# Designing a minibinder against a barstar domain protein

The target is a barstar (barnase inhibitor) domain-containing protein from Alcaligenaceae.

Target sequence: MTRSGLSPLQKQLQRGGVLDSSAHAPDALADAAREQGLAFFSADCDRARSRSAAMRAIAKAVDFPEFFGGSFDALYDCLCDTVLDQKGGVVLWLEKLHSGDPALKDDAKRIETVCGDVADFAKENGRVFAFAISHAGRHPDPVPGEAQSWSATGGD

Starting binder: MRRRYRARTPREAYFYAVDYFYRKLRRYRQTEARLAAKAAAGTLTPRERRDLARAERDLRVYEDQYYYYLRLYLAQ

Predicted starting complex, target first:
């Protein structure tokens, strides 16, 4: 991966930090990560209606240890461990984090701040942490007759 | 560096938890000591202030978890 003429995306990944999710498809980020020797993780946050659910989605996607406590401090610590476990670093995609839902708005902002702090940590340790958040709006109301929608009353 | 544990018995599971939290305590005690020295020297950046505060909170949590699992381990 030491070829001259890195693509604009490859250069952006090496810089680390936040990526514009509207400018990149997750598949393209995964391919660019692979080419750069970076681990790629995608956390499906679409069904997360609470901070705890969003934390569990991230923990599952990145495979945090079973002792993960679910706090923002724990999120920072475990993402930093993940960065140190990977020789080049990490690219993290958060799919459909419902930042536009009042139940998650503040938590989504805190998750983004944590990820930014992890990116700084990675840089200080000669590694990459880049991340993108695919933001979503308010969770939809339940659709009558669909069993999976009955738990939606807590999010609005 | 991060290790994945496969415990065959409850005793092994508790041992791995004790080891995990001990390593966390060691790491964050070092971080806290380094940043406290910078605080005393007046050279902390705003980011380092957040890091120090986080390390202090983490040390409390990880110490509680360490002793919790140590008690379980010793009870086996």
């Amino acid at each position: 991966m030491t070829r001259s003429g890195l693509s604009p995306l490859q250069k952006q990944l090496q810089r680390g930090g936040v990526l514009d999710s509207s400018a990149h498809a997750p598949d393209a980020l995964a391919d660019a990560a692979r080419e750069q020797g970076l681990a790629f993780f995608s956390a499906d946050c679409d069904r997360a209606r609470s901070r705890s659910a969003a934390m569990r989605a991230i923990a599952k996607a990145v495979d945090f240890p079973e002792f993960f406590g679910g706090s923002f401090d724990a999120l920072y610590d475990c993402l930093c461990d993940t960065v140190l476990d990977q020789k080049g670093g990490v690219v993290l995609w958060l799919e459909k984090l419902h930042s536009g839902d009042p139940a998650l708005k503040d938590d989504a902002k805190r998750i983004e701040t944590v990820c930014g702090d992890v990116a700084d940590f990675a840089k200080e340790n000669g590694r990459v942490f880049a991340f993108a958040i695919s933001h979503a709006g308010r969770h939809p109301d339940p659709v009558p007759g669909e069993a999976q929608s009955w738990s939606a009353t807590g999010g609005d | 560096m991060r290790r994945r544990y496969r415990a065959r018995t409850p005793r092994e599971a508790y041992f791995y938890a004790v080891d995990y939290f001990y390593r966390k305590l060691r790491r964050y005690r070092q971080t806290e000591a380094r940043l406290a020295a910078k605080a005393a020297a007046g050279t902390l950046t705003p980011r380092e202030r957040r890091d120090l505060a986080r390390a202090e909170r983490d040390l409390r949590v990880y110490e509680d978890q360490y002793y919790y699992y140590l008690r379980l381990y010793l009870a086996q």

All structures and changes in binding described here come from computation, not from experiment.

1. The first variant makes the replacements R47S, R50Q and D58P in the binder's second helix. R47 touches target D117 and forms a salt bridge with target E124, R50 pairs with D117, and D58 sits near the like-charged target D73. Predicted affinity decreases sharply, so the starting design remains the current lead. No reliable bound arrangement emerges. Lost charge pairing and a helix-breaking proline could both contribute.

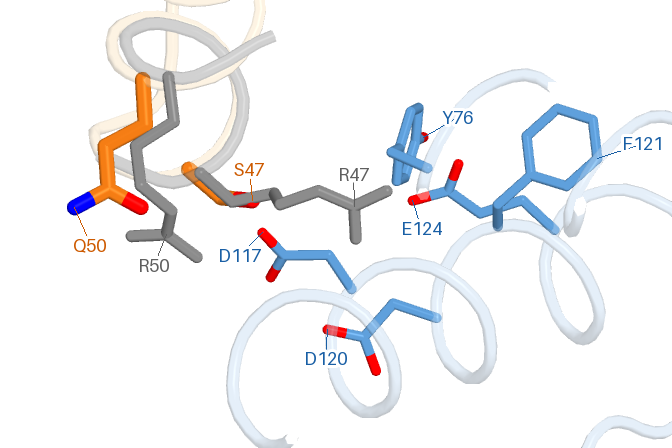
R47S and R50Q overlaid on the starting pose, with old side chains in gray, new ones in orange and target residues, including D117 and E124, in blue. In every panel, a dashed line is a polar contact in that particular model; the discussion ignores those that don't recur across predictions.

2. A13L enlarges a first-helix alanine that has no consistent contact with the target. Predicted affinity is essentially unchanged, and the replacement is not kept. L13 reaches target F67, but that extra nonpolar contact apparently adds little.

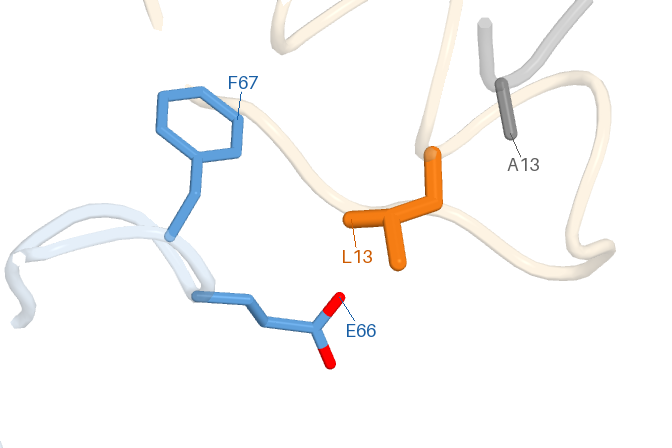
A13L beside target E66 and F67.

3. Y20F removes the hydroxyl from a first-helix ring resting against target P65 and F67. This variant is predicted to bind much more tightly and becomes the current lead. F20 lies against target F67, C78 and D81, while binder R4 and R6 gain salt bridges to target D85 and D63. The ring probably settles better without a polar group to accommodate.

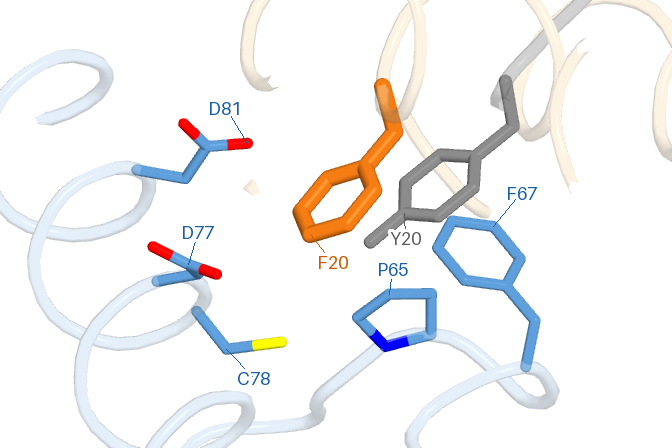
Y20F among target P65, F67, C78 and D81.

4. A13L and V18I in the first helix come with D58I in the second. Of the old residues only D58 steadily meets the target, touching D73 and bringing its negative charge near both D73 and D77. The set is predicted to stabilize the complex and is carried forward. L13 touches target E66, I18 finds no steady partner, and I58 still contacts D73. Relief of charge repulsion is a plausible cause, though no variant isolates D58I.

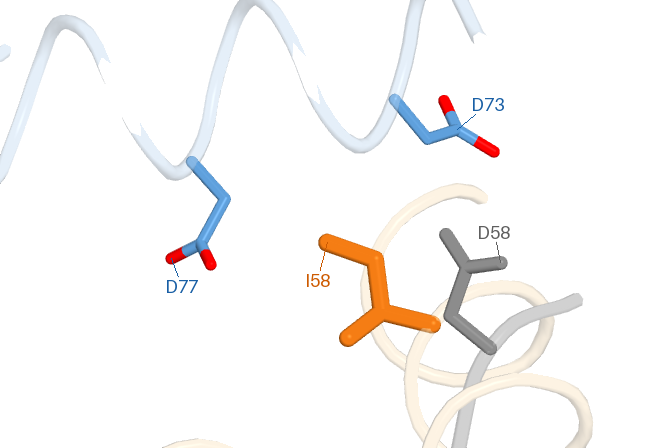
D58I next to target D73 and D77.

5. M1H and R4N alter the binder's opening loop, where the old residues graze target D85 and D63, and F20P replaces the ring now lying on target P65 and F67. Together they are predicted to diminish binding greatly, and the current lead stands. The variant cannot be placed with confidence. Proline likely distorts the first helix as well as removing the ring, although the loop changes may matter too.

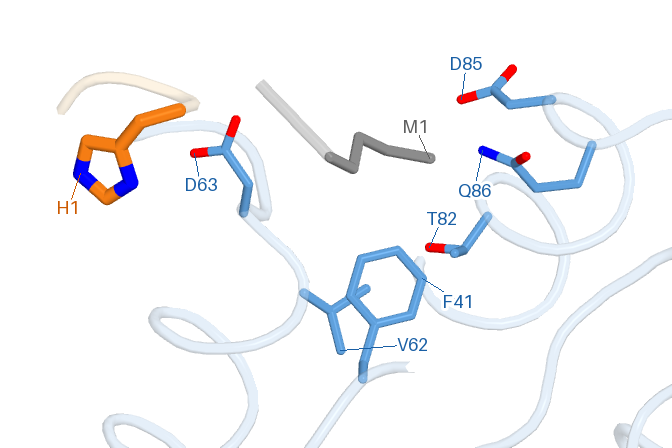
M1H superimposed on the current lead's pose, near target D63, T82 and D85.

6. M1S shortens the binder's first residue, which only brushes target D85. Predicted binding stays about level, and methionine is retained. S1 makes glancing contact with target V62, D63 and T82, suggesting that neither side chain contributes much.

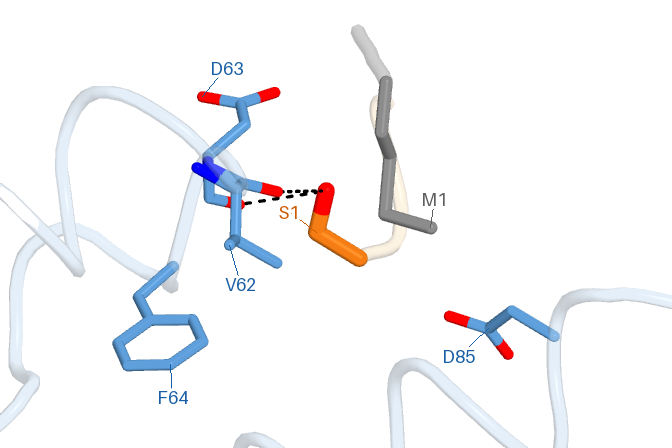
M1S near target V62, D63 and D85, with the earlier binder overlaid on the new pose.

7. Y28N and R54L change a residue in each helix. Y28 packs against and hydrogen-bonds to target D77, while R54 bridges target D73 and D117 and leans on target Y76. The variant is predicted to bind more weakly and is set aside. N28 keeps the hydrogen bond without the packing, and L54 contacts D73 and Y76 without salt bridges. Either loss could account for the decline.

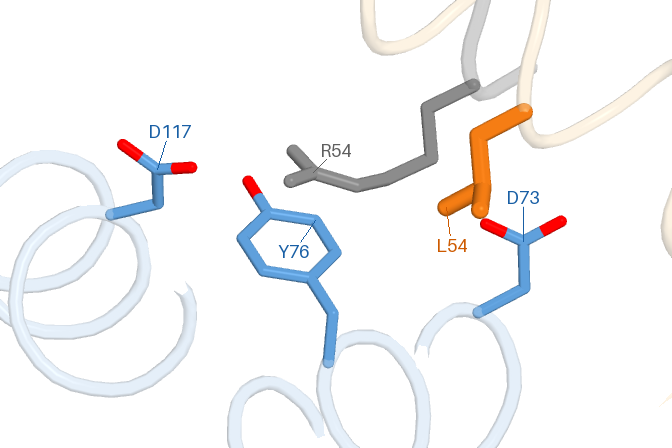
R54L with target D73, Y76 and D117.

8. A17L and F20M replace first-helix residues that both touch target F67, with F20 also reaching target P65. The pair is predicted to destabilize the complex severely and is dropped. There is no dependable pose to inspect. Leucine may crowd F67, and flexible methionine may substitute poorly for a flat ring.

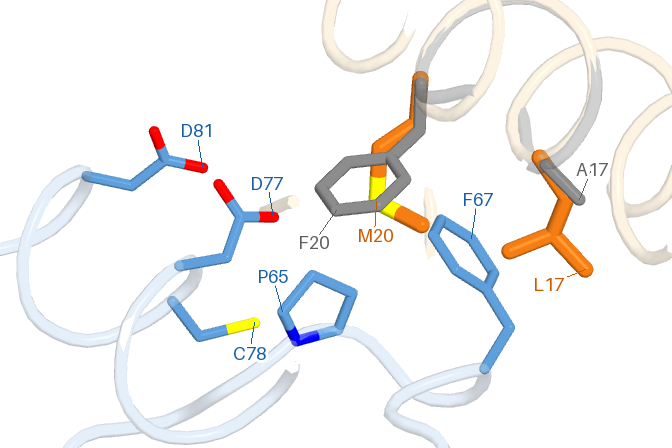
A17L and F20M laid over the current lead's pose, beside target P65, F67 and C78.

9. K24R in the first helix accompanies Y62F in the second. K24 forms salt bridges with target D77 and D81, and Y62 packs against and hydrogen-bonds to D77. Predicted affinity decreases, leaving the current lead in place. R24 preserves both bridges, whereas F62 keeps only the packing. The missing hydrogen bond is a likely cost, but the bulkier arginine cannot be excluded.

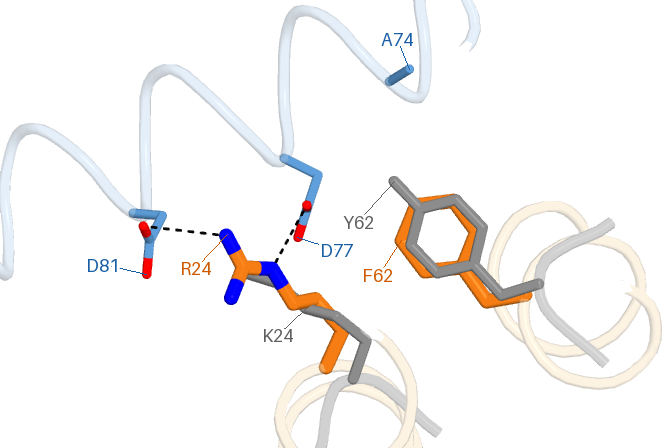
K24R and Y62F around target A74, D77 and D81.

10. R4K, F20K and R27S span the opening loop and first helix. R4 grazes target D63, F20 covers target P65 and F67, and R27 pairs with target D81. Binding is predicted to be far weaker, and none is kept. No convincing pose results. Even on this acidic target, lysine probably suits the nonpolar patch poorly, and removing the R27 bridge may add to the cost.

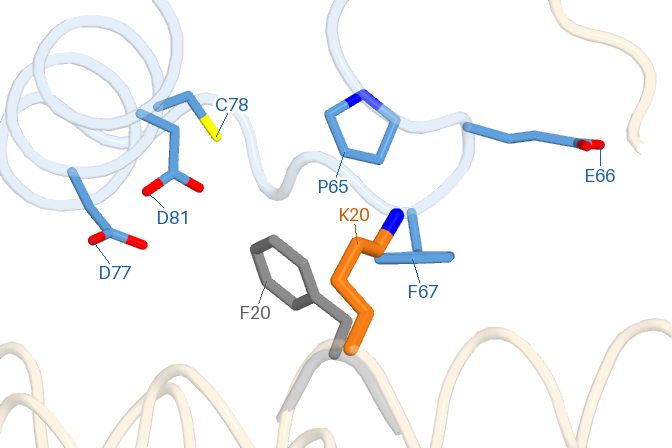
F20K overlaid on the current lead's pose, near target P65, F67 and D81.

11. R2F replaces a loop arginine in faint contact with target D63, and V61S a second-helix valine with no steady partner. The combination is predicted to boost binding and becomes the current lead. F2 nestles against target F64, P65, C78 and D81, while binder F20 gives up P65. S61 makes no steady contact, so the new aromatic packing is the likelier cause, though the replacements are not tested separately.

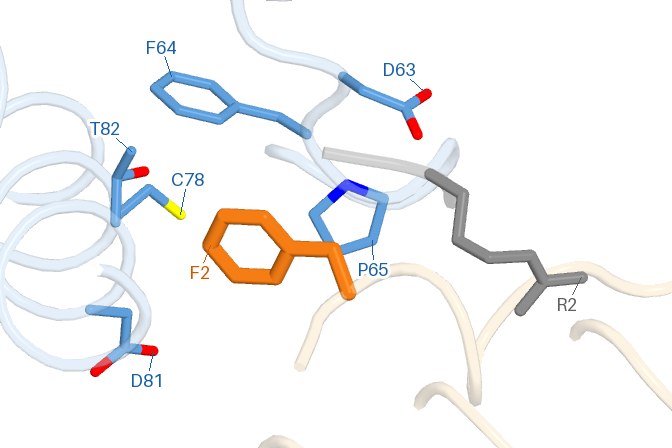
R2F among target F64, P65, C78 and D81, with the earlier binder overlaid on the new pose.

12. A17F and F21M change two first-helix residues that rest on target F67. Predicted affinity decreases steeply, and both are discarded. F17 still touches F67, but M21 has no lasting contact, and binder R6 loses its bridge to target D63. The original pairing of a small residue and a ring a turn later seems to fit F67 better.

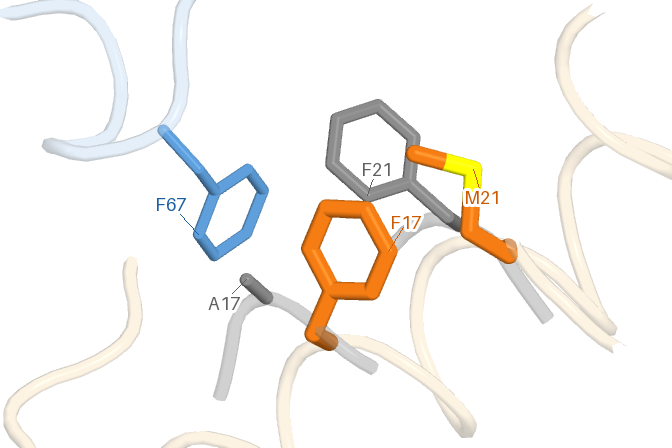
A17F and F21M beside target F67.

13. F20Y restores the hydroxyl on the ring touching target F67, alongside R54K and R57V in the second helix. Both arginines pair with target D73, and R54 also engages target Y76 and D117. The variant is predicted to bind much more weakly and is not adopted. Y20 touches target P65 and F67, and binder F2 loses target C78. K54 keeps the D117 bridge, but V57 only skims D73, and both bridges to D73 disappear. The hydroxyl and the lost pairing probably share responsibility.

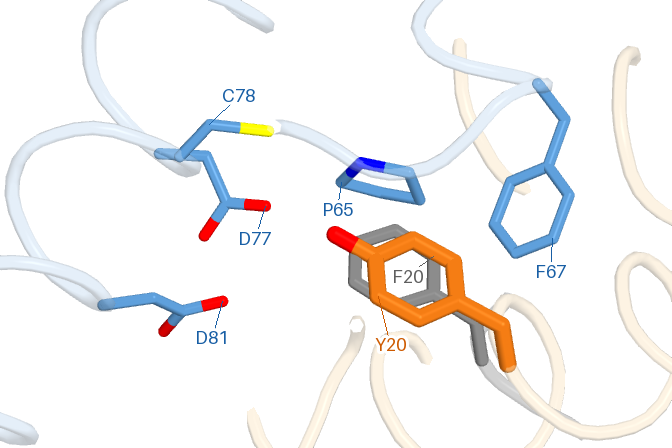
F20Y with target P65, F67, C78 and D81.

14. K24F puts a ring in place of the first-helix lysine that bridges target D77 and D81. This single replacement is predicted to destabilize the complex greatly, so lysine stays. F24 touches both aspartates but cannot balance their charge, and binder R54 loses its bridge to target D117. A new bridge from binder R23 to D81 apparently does not compensate.

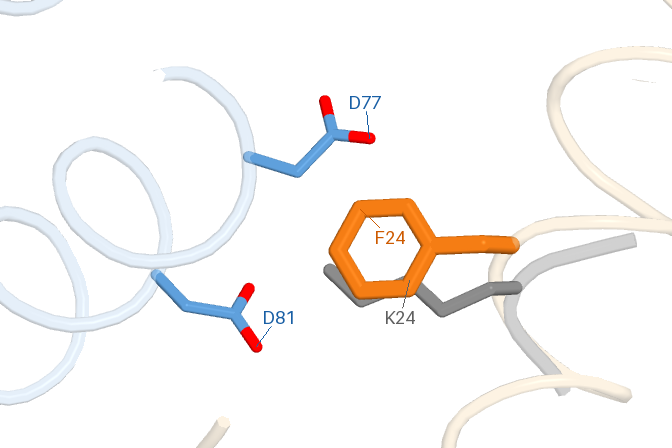
K24F facing target D77 and D81.

15. R6H in the loop joins R47E and Y62N in the second helix. R6 pairs with target D63, R47 touches target D120 and pairs with target E124, and Y62 hydrogen-bonds to target D77. A large decrease in predicted affinity follows, and the current lead is retained. H6 hydrogen-bonds to D63, N62 loses steady contact, and E47 brings negative charge beside D120 and E124. Repulsion likely compounds the lost interactions.

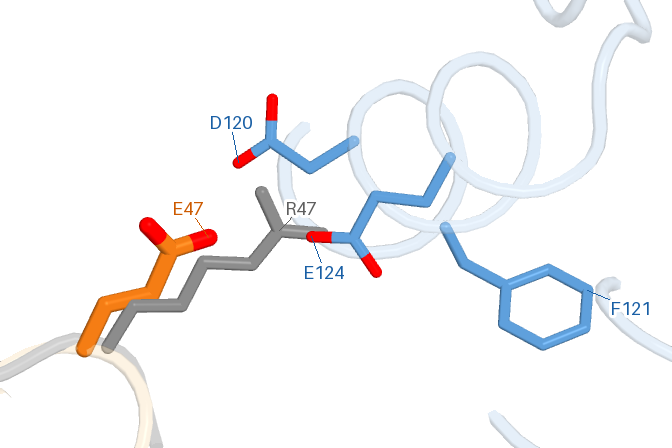
R47E near target D120, F121 and E124.

16. F2K replaces the loop ring lying against target F64, P65, C78 and D81, and Y62W the second-helix tyrosine bonded to target D77. These replacements are predicted to diminish binding and are left out. K2 merely brushes target D63 and D85, while W62 touches target A74 and D77 without the hydrogen bond. Both losses plausibly contribute.

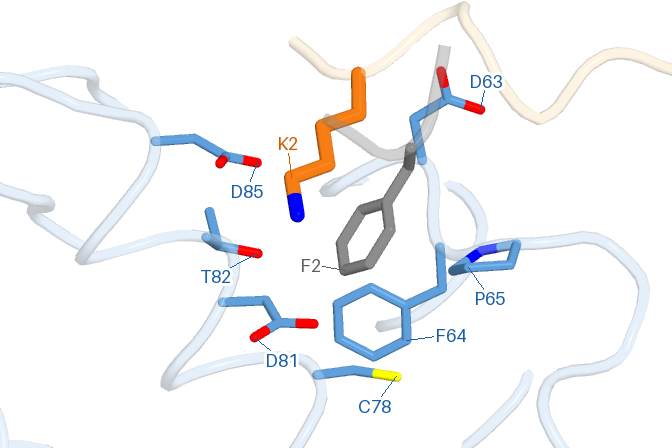
F2K with target D63, F64, P65, C78 and D85.

The best design overall is variant 11, which carries R2F, A13L, V18I, Y20F, D58I and V61S. It is predicted to bind far more tightly than the starting binder, and its interface is modelled with confidence.

Final binder: MFRRYRARTPRELYFYAIDFFYRKLRRYRQTEARLAAKAAAGTLTPRERRDLARAERILRSYEDQYYYYLRLYLAQ

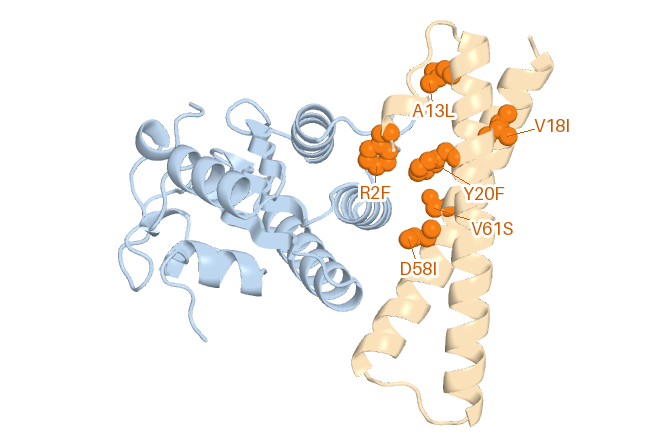
The final complex, with the target in pale blue, the binder in pale orange and side chains that differ from the start as orange spheres.

The predictions favor a binder that covers the target's nonpolar patch at F64, P65, F67 and C78 with phenylalanines at binder positions 2, 20 and 21, beside a small alanine at 17. The clearest evidence is for phenylalanine over tyrosine at 20; the other preferences here rest on combined replacements.

Along the target's acidic helices, they favor positive side chains: binder K24 against target D77 and D81, R54 and R57 against target D73, R50 and R54 against target D117, and R47 against target E124. Only K24 is tested alone. Binder Y28 and Y62 offer target D77 both packing and hydrogen bonds, and uncharged isoleucine appears to suit binder position 58. The predictions argue against acidic residues facing these helices, nonpolar substitutes for their salt-bridge partners, charges on the nonpolar patch, and proline within either binder helix.